Substitutions in an antibody Fv directed at a Thermococcus GINS protein

A loop valine, ringed by side chains from both antibody chains, marked the binding site on the target, a DNA replication complex GINS family protein from an unclassified Thermococcus. All structures and binding outcomes described here were computed, and none came from an assay.

Target sequence: MSEPFVPVKFLVSVGDYKEGMMYLIEPEVAKVLWTVGAVEVIDEIGKMVGEVDRAVMEEKESEPLTELPKNLYERAEFWIWYTEEYIRRNSRRAPVDDINVRLAKLANLKKKLRTLRAIRLRKILTTAMLRPHSDGILARLTPEEAEVYEYLSTVVERWLG

Starting Fv: VH: DVQLQQSGAELVRPGASVKLSCKASGYTSTDYAFHWVKQTPVHGLEWIGAIIKEPGILAYSQKFKGKATKTADKSSSTAYMELRSLTSEDSAVYYCTISGFNDYYIAYWGQGTLVTVSS VL: DIVMTQSPKSMSMSVGERVTLSCKASENINGGISWYQQKPEQSPKLLIYGDSDRHTGVPDRFTGSGSATDFTLTLSSVQAEDLADYYCGQDYRLRKTFGAGTKLELK

Predicted starting complex, target first:
Amino acid sequence: MSEPFVPVKFLVSVGDYKEGMMYLIEPEVAKVLWTVGAVEVIDEIGKMVGEVDRAVMEEKESEPLTELPKNLYERAEFWIWYTEEYIRRNSRRAPVDDINVRLAKLANLKKKLRTLRAIRLRKILTTAMLRPHSDGILARLTPEEAEVYEYLSTVVERWLG
Amino acid sequence: DVQLQQSGAELVRPGASVKLSCKASGYTSTDYAFHWVKQTPVHGLEWIGAIIKEPGILAYSQKFKGKATKTADKSSSTAYMELRSLTSEDSAVYYCTISGFNDYYIAYWGQGTLVTVSS
Amino acid sequence: DIVMTQSPKSMSMSVGERVTLSCKASENINGGISWYQQKPEQSPKLLIYGDSDRHTGVPDRFTGSGSATDFTLTLSSVQAEDLADYYCGQDYRLRKTFGAGTKLELK
């Protein structure tokens, strides 16, 4: 179960969550509850774009990998999912201007996220070449990045043999 | 396509409890929400609550809190609703209904279960 | 709760006449409305969802339309088998709410 980072307002009582109240809930639960109309999601894609942008800037200015904000990729992926689903469901009835604003924010988030992943990948590749299977990098990697690093470390060791 | 088979009519005394069942058949492996709806001549159609199959989330109307307890078999083509402390105001037809995970409208209704509470 | 207000309460018609039923939501429901037909001793049957989309097998004479809060079900030519109670209900939220119904009767 992921950490609860999705801000929602309950439109109906669900378990211990009370109608009319706001909570942070896990993204897996938020997806289900929003899909069925039990919650209103408090849209934070704009804040997410700002967070990723700052992470990109810090990563560019640092030689070693930076410590990313907690769960950054997971949170970004939730806001991508939410915005894509919102557009899919509301494209027929929502004002065109609202849809266009959401599309622009979505494109911006995806672009900045791709940039961040690319900068960090270059640093991961360099570390795998110079210090394969090092424990020193692991604290700064996401779980997904750690898997990539270990794979690349294996490839480097086989090549240099 | 989807068929909802509800348990049979119930004739019960005030103060008793009754457990209603609803079995879905003919549906695909998509996730579904089971809803329970009460129908009386006086109040019409009233939503009681829902069970969202995955991950087993229970939603309820405050009007029916404490009156109705909803459960589902985990595997689960069958939903249950227990009505407690029955009074004459609980006499009604109770429907189970189903909506798809991505189709939030109610497409399918069971045949209804008549509950009669008589002294 | 989103209150669904149906009108009229009942209507007497001759076969072949055009019928329009109204349903008003207490707030914007983004077209998340369904219409149901219920014949005596039967469960409700879905006719229209998403304000205007016909459910499978529903005749073309049934037409749904509406705006943010004001919705209609139109029957272009009433037939004897259409005599029933008709309900609207909102699907915008998980908690479903329904109108009080309109009874369609034969003159």

Numbering is sequential along each chain. The site comprised a loop around Val12, a largely hydrophobic helix from Val29 to Val36, and a basic stretch from Arg88 to Arg93. Each mutant was built on, and compared with, the best design so far, termed the baseline.

1. Light-chain D51A/D53T/R95P replaced residues that formed salt bridges with target Arg93, Arg92 and Glu19, respectively; Arg95 also lay against target Val12. The substitutions lowered predicted affinity and were dropped. No reliable pose emerged, so the combined loss of charges could not be separated from possible loop distortion by proline.

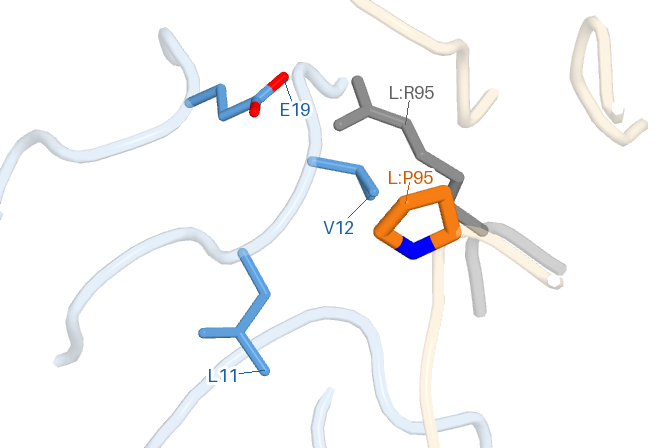
Light-chain R95P beside target Leu11, Val12 and Glu19, with the old side chain gray, the new one orange and target residues blue. The close-ups each come from a single predicted structure, whose polar contacts are dashed; the text follows the consensus of the predictions, so the two can differ.

2. Heavy-chain I57M changed a CDR-H2 residue that rested on target Leu33. The complex was predicted to form more readily, and the mutant became the baseline. Met57 kept Leu33 and also reached target Val14 and Val29, probably because its longer, flexible side chain could span loop and helix.

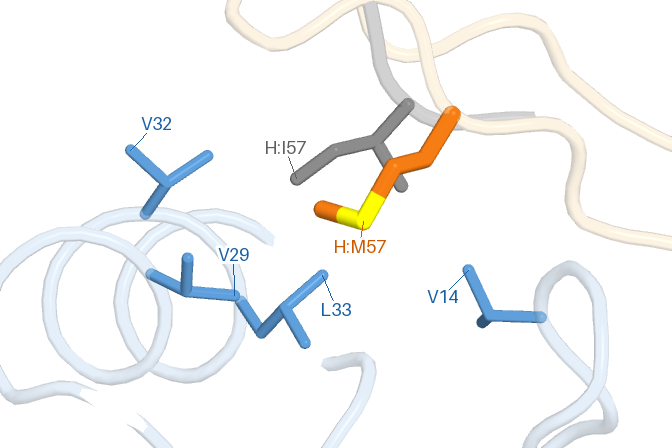
Heavy-chain I57M with target Val14, Val29, Val32 and Leu33.

3. Heavy-chain E54L/A59M was combined with light-chain R93L. Glu54 had grazed target Val32, Ala59 had grazed target residues 12 to 14, and light-chain Arg93 had packed against target Leu11. Predicted affinity came out far behind the baseline, which was retained. Without a dependable pose, the cause remained open.

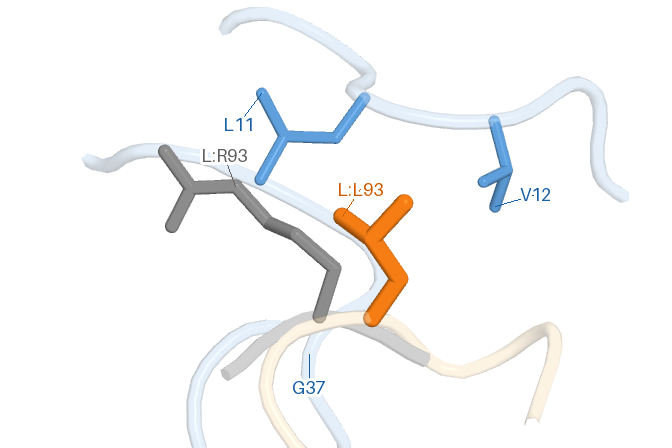
Light-chain R93L with target Leu11, Val12 and Gly37.

4. Heavy-chain A59T/N102R altered Ala59 again, together with an asparagine that brushed target Arg88. The modelled grip was greatly loosened, and the pair was rejected. Thr59 hydrogen-bonded to the target Ser13 backbone and met Val14, while the Arg102 backbone bonded to Arg88. However, heavy-chain Trp47 left target Val12, and heavy-chain Tyr60 lost its backbone pairing with Ser13, suggesting that extra bulk at position 59 displaced its neighbours.

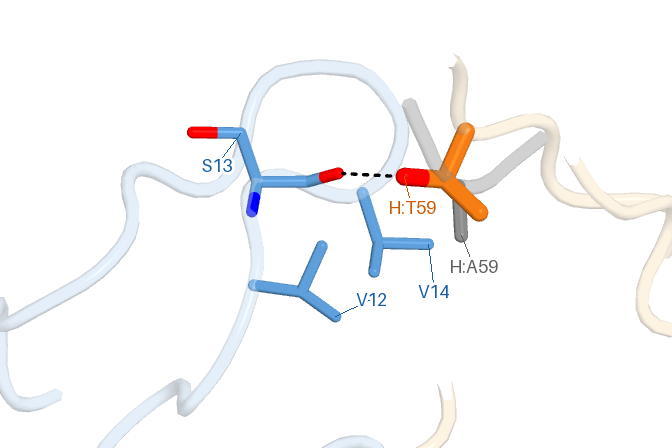
Heavy-chain A59T with target Val12, Ser13 and Val14.

5. Heavy-chain I52F/F101V accompanied light-chain R95Y. Ile52 had contacted target Val36, Phe101 had covered Val32, Thr35 and Val36, and Arg95 had engaged Val12 and Glu19. This mutant was expected to stick far worse than the baseline and was discarded. Phe52 and Tyr95 kept the corresponding packing, but the Glu19 salt bridge vanished and Val101 scarcely reached the helix. Valine may have been too short, although its effect was not isolated.

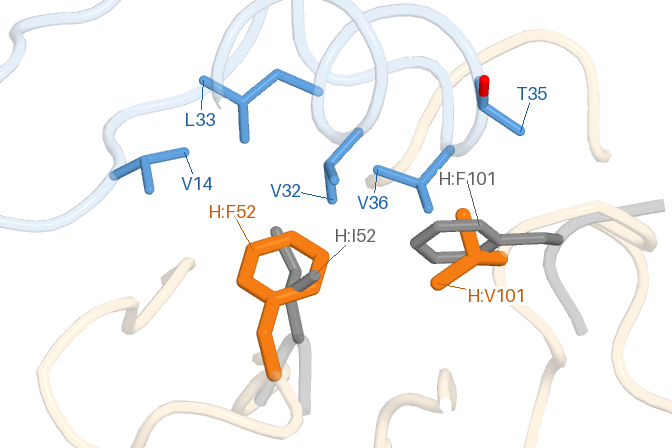
Heavy-chain I52F/F101V with target Val32, Thr35 and Val36.

6. Heavy-chain Y104F was joined by light-chain S52Q/L94F. Tyr104 had no stable contact and Ser52 only skimmed target Arg92 and Arg93, whereas Leu94 packed against target Val12, Val36 and Ala38 and made backbone hydrogen bonds with Val36 and Gly37. Against the baseline, the mutant lost heavily on predicted affinity and was set aside. Phe104 reached Thr35 and Val36 and Gln52 held nothing steadily, while Phe94 gave up Ala38 and the backbone bonds, plausibly unseating CDR-L3.

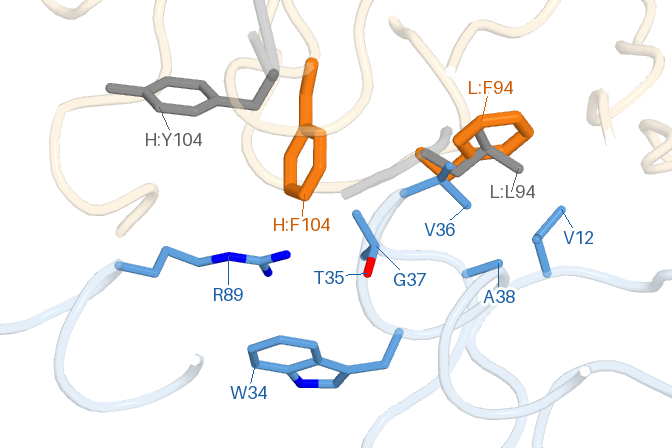
Light-chain L94F and heavy-chain Y104F with target Val12, Thr35, Val36, Gly37 and Ala38.

7. Heavy-chain P55L/N102E replaced residues in marginal contact with target Val32 and Arg88, respectively. The pair raised predicted affinity and was carried forward. Leu55 settled on target Val29, Val32 and Leu33, while heavy-chain Met57 released Leu33. Because Glu102 found no lasting partner, fuller coverage of the hydrophobic helix was the likelier explanation, though neither substitution was tested alone.

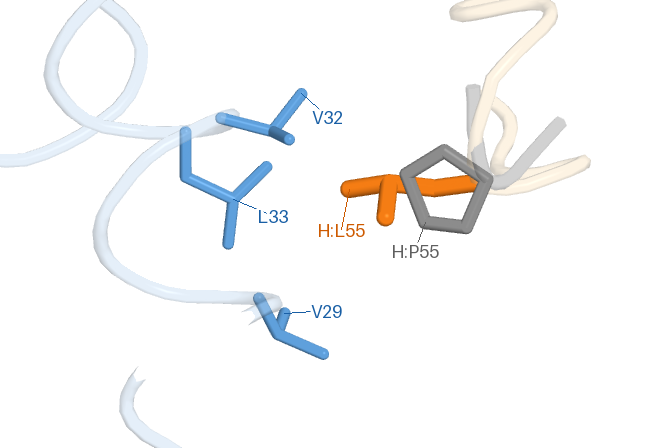
Heavy-chain P55L with target Val29, Val32 and Leu33.

8. Heavy-chain F101Y/I106R changed the phenylalanine then lying on target Val32 and Thr35, and an isoleucine with no steady contact. The modelled complex formed about as readily, so the baseline stood. Tyr101 kept Thr35 but not Val32, and Arg106 remained unengaged. Packing gained and lost elsewhere may have balanced out.

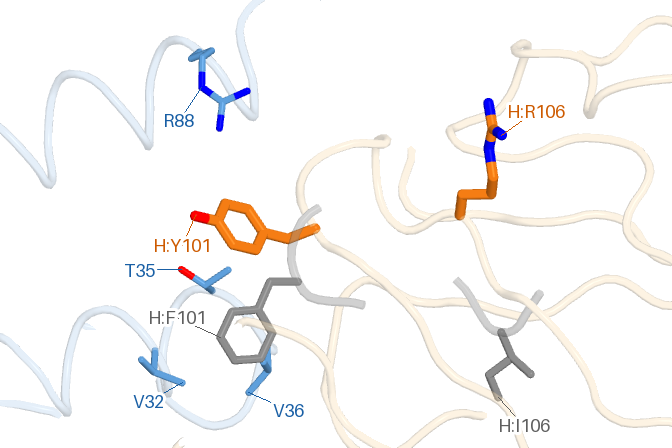
Heavy-chain F101Y/I106R with target Val32, Thr35, Val36 and Arg88.

9. Light-chain G32D placed a carboxylate at a CDR-L1 position that had no consistent target contact. Predicted affinity came out about even, and the substitution was not adopted. Asp32 only grazed target Arg89, and light-chain Asp51 lost a salt bridge to target Arg92. Mere proximity to the basic stretch apparently added little.

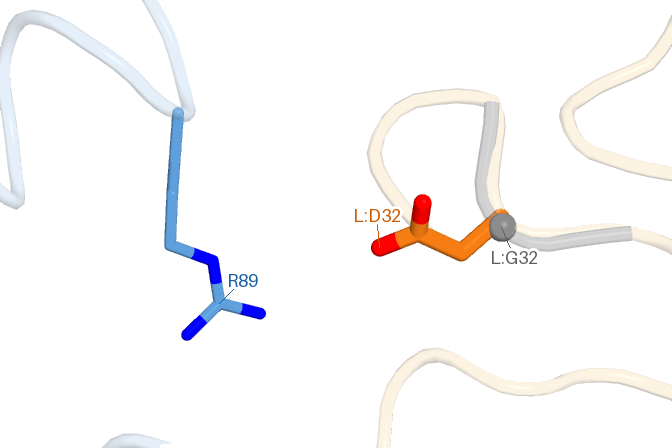
Light-chain G32D with target Arg89.

10. Heavy-chain A33V/Y104I was combined with light-chain G32D, all at positions lacking steady contact in the baseline. The computed grip tightened, and all three entered the new baseline. Heavy-chain Val33 packed against target Val36, and light-chain Leu94 regained target Val12. Ile104 lightly touched Thr35 and Arg89, and Asp32 had no stable partner. Since G32D alone had been neutral, the heavy-chain pair probably mattered more, perhaps by closing space around Val36.

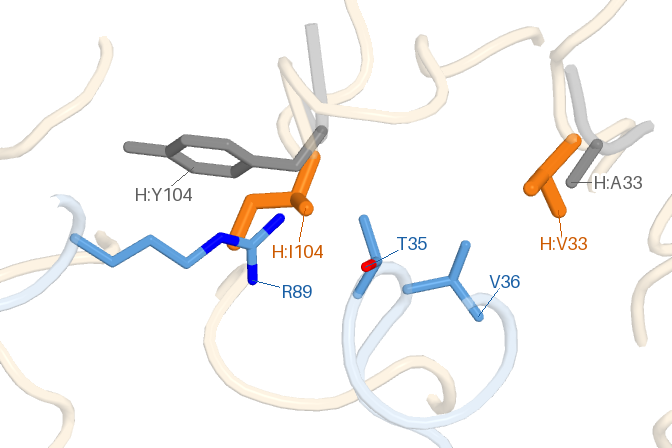
Heavy-chain A33V/Y104I with target Thr35, Val36 and Arg89.

11. Heavy-chain A59L enlarged the alanine that skimmed target Ser13 and Val14. The mutant was predicted to stick far worse than the baseline and was rejected. Leu59 packed against target Val12 and Val14, but heavy-chain Trp47 again lost Val12, and heavy-chain Glu54 and Met57 lost Val32 and Tyr17, respectively. Together with the methionine and threonine mutants, this single substitution implied that position 59 had little spare room.

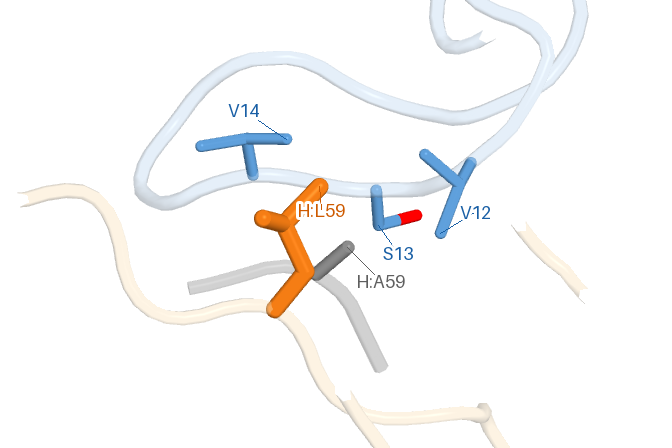
Heavy-chain A59L with target Val12, Ser13 and Val14.

12. Heavy-chain S29F/F101Y/I106R altered two residues without steady contacts, Ser29 and Ile106, along with Phe101 on target Val32, Thr35 and Val36. The mutant roughly tied on predicted affinity, leaving the baseline in place. Tyr101 preserved the packing and hydrogen-bonded to Thr35, while Phe29 and Arg106 stayed unengaged. The new bond may have merely replaced one with water.

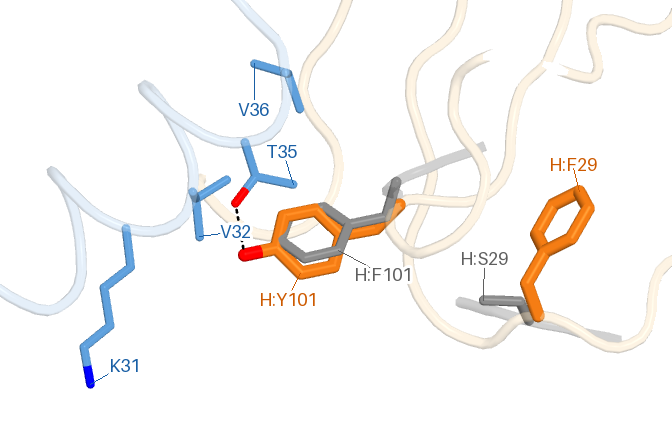
Heavy-chain S29F/F101Y with target Lys31, Val32, Thr35 and Val36.

13. Heavy-chain E54R was paired with light-chain N30F/L94Y. Glu54 had lain on target Val32, Asn30 had hydrogen-bonded to target Asn90 and packed against Arg93, and Leu94 had sat among Val12, Val36 and Ala38, bonding to the Gly37 backbone. The substitutions lowered predicted affinity and were not kept. Arg54 and Tyr94 preserved those contacts, but Phe30 lost Asn90 and hardly touched target Arg93, whose salt bridge with light-chain Asp51 also disappeared. Weaker engagement of that stretch was one possible cause.

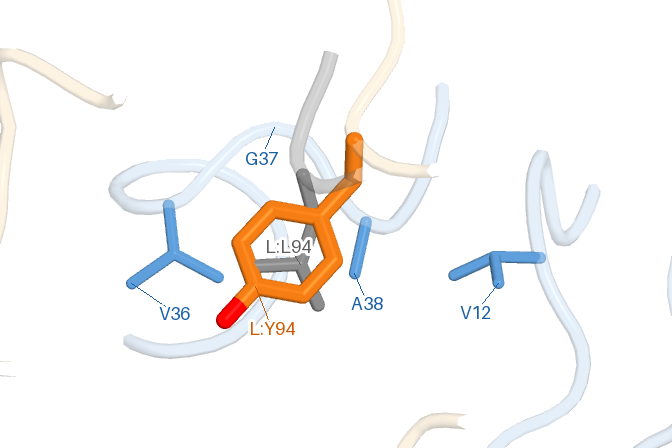
Light-chain L94Y with target Val12, Val36, Gly37 and Ala38.

14. Heavy-chain E54I/M57F accompanied light-chain D51W. Glu54 had contacted target Val32, Met57 had contacted Val14 and Tyr17, and Asp51 had paired with Arg93. The complex was predicted to form about as readily, and the baseline was unchanged. Ile54 kept Val32, Phe57 met Val14 and Val29, and Trp51 lay against target Arg92 and Arg93. Aromatic packing on the arginines may have offset the lost salt bridge.

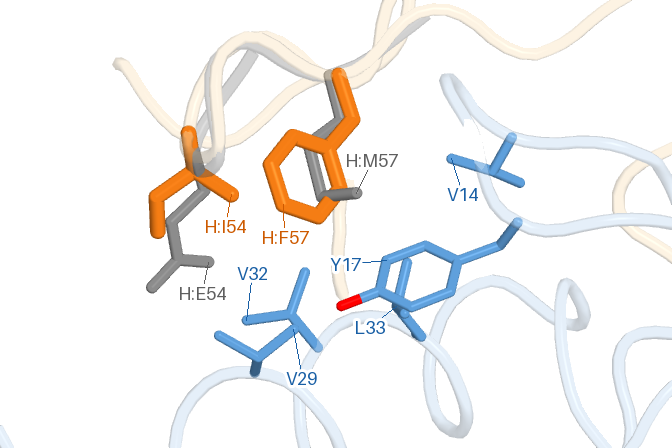
Heavy-chain E54I/M57F with target Val14, Tyr17, Val29 and Val32.

15. Heavy-chain L58F/F101L/E102Y changed a leucine bonded through its backbone to target Gly15, the phenylalanine covering Val32, Thr35 and Val36, and a glutamate grazing Thr35 and Arg88. Predicted affinity came out roughly level, and the baseline remained. Phe58 kept the backbone bond, and Leu101 retained only Val36. Tyr102 took up Thr35, possibly compensating.

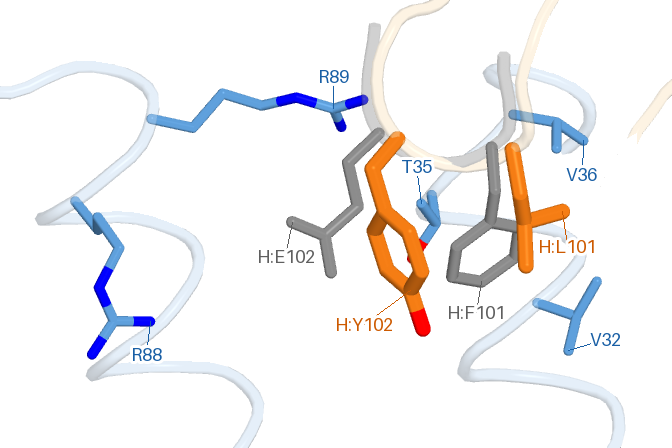
Heavy-chain L58F/F101L/E102Y is shown at positions 101 and 102, with target Val32, Thr35, Val36, Arg88 and Arg89.

The best design was mutant 10, carrying heavy-chain A33V/P55L/I57M/N102E/Y104I and light-chain G32D. It had a confidently modelled interface and was predicted to bind far better than the starting Fv.

Final Fv: VH: DVQLQQSGAELVRPGASVKLSCKASGYTSTDYVFHWVKQTPVHGLEWIGAIIKELGMLAYSQKFKGKATKTADKSSSTAYMELRSLTSEDSAVYYCTISGFEDIYIAYWGQGTLVTVSS VL: DIVMTQSPKSMSMSVGERVTLSCKASENINGDISWYQQKPEQSPKLLIYGDSDRHTGVPDRFTGSGSATDFTLTLSSVQAEDLADYYCGQDYRLRKTFGAGTKLELK

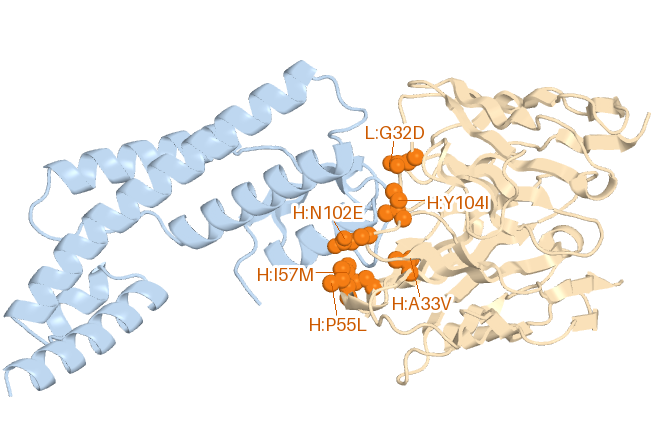
The final complex, with the target pale blue, the binder pale orange and side chains that differ from the start as orange spheres.

Overall, the predictions favored hydrophobic coverage of the target helix and neighbouring Val14. Leucine at heavy-chain 55, methionine or phenylalanine at 57, valine at 33 and phenylalanine or tyrosine at 101 supplied it. At the Val12 loop they favored a small residue at heavy-chain 59, leaving heavy-chain Trp47 on Val12 and the backbones of heavy-chain 58 and 60 bonded to Gly15 and Ser13. Light-chain Leu94, Arg93 and Arg95 completed that region. At target Asn90 and Arg93, the best model used light-chain Asn30 and Asp51, although tryptophan at 51 appeared tolerable.

The clearest thing to avoid was enlarging heavy-chain Ala59. Valine at heavy-chain 101, aromatics at light-chain 94 and replacements of light-chain Arg93 or Arg95 were also disfavored, but only in combination with other substitutions. New charges without a steady partner showed no clear predicted benefit of their own.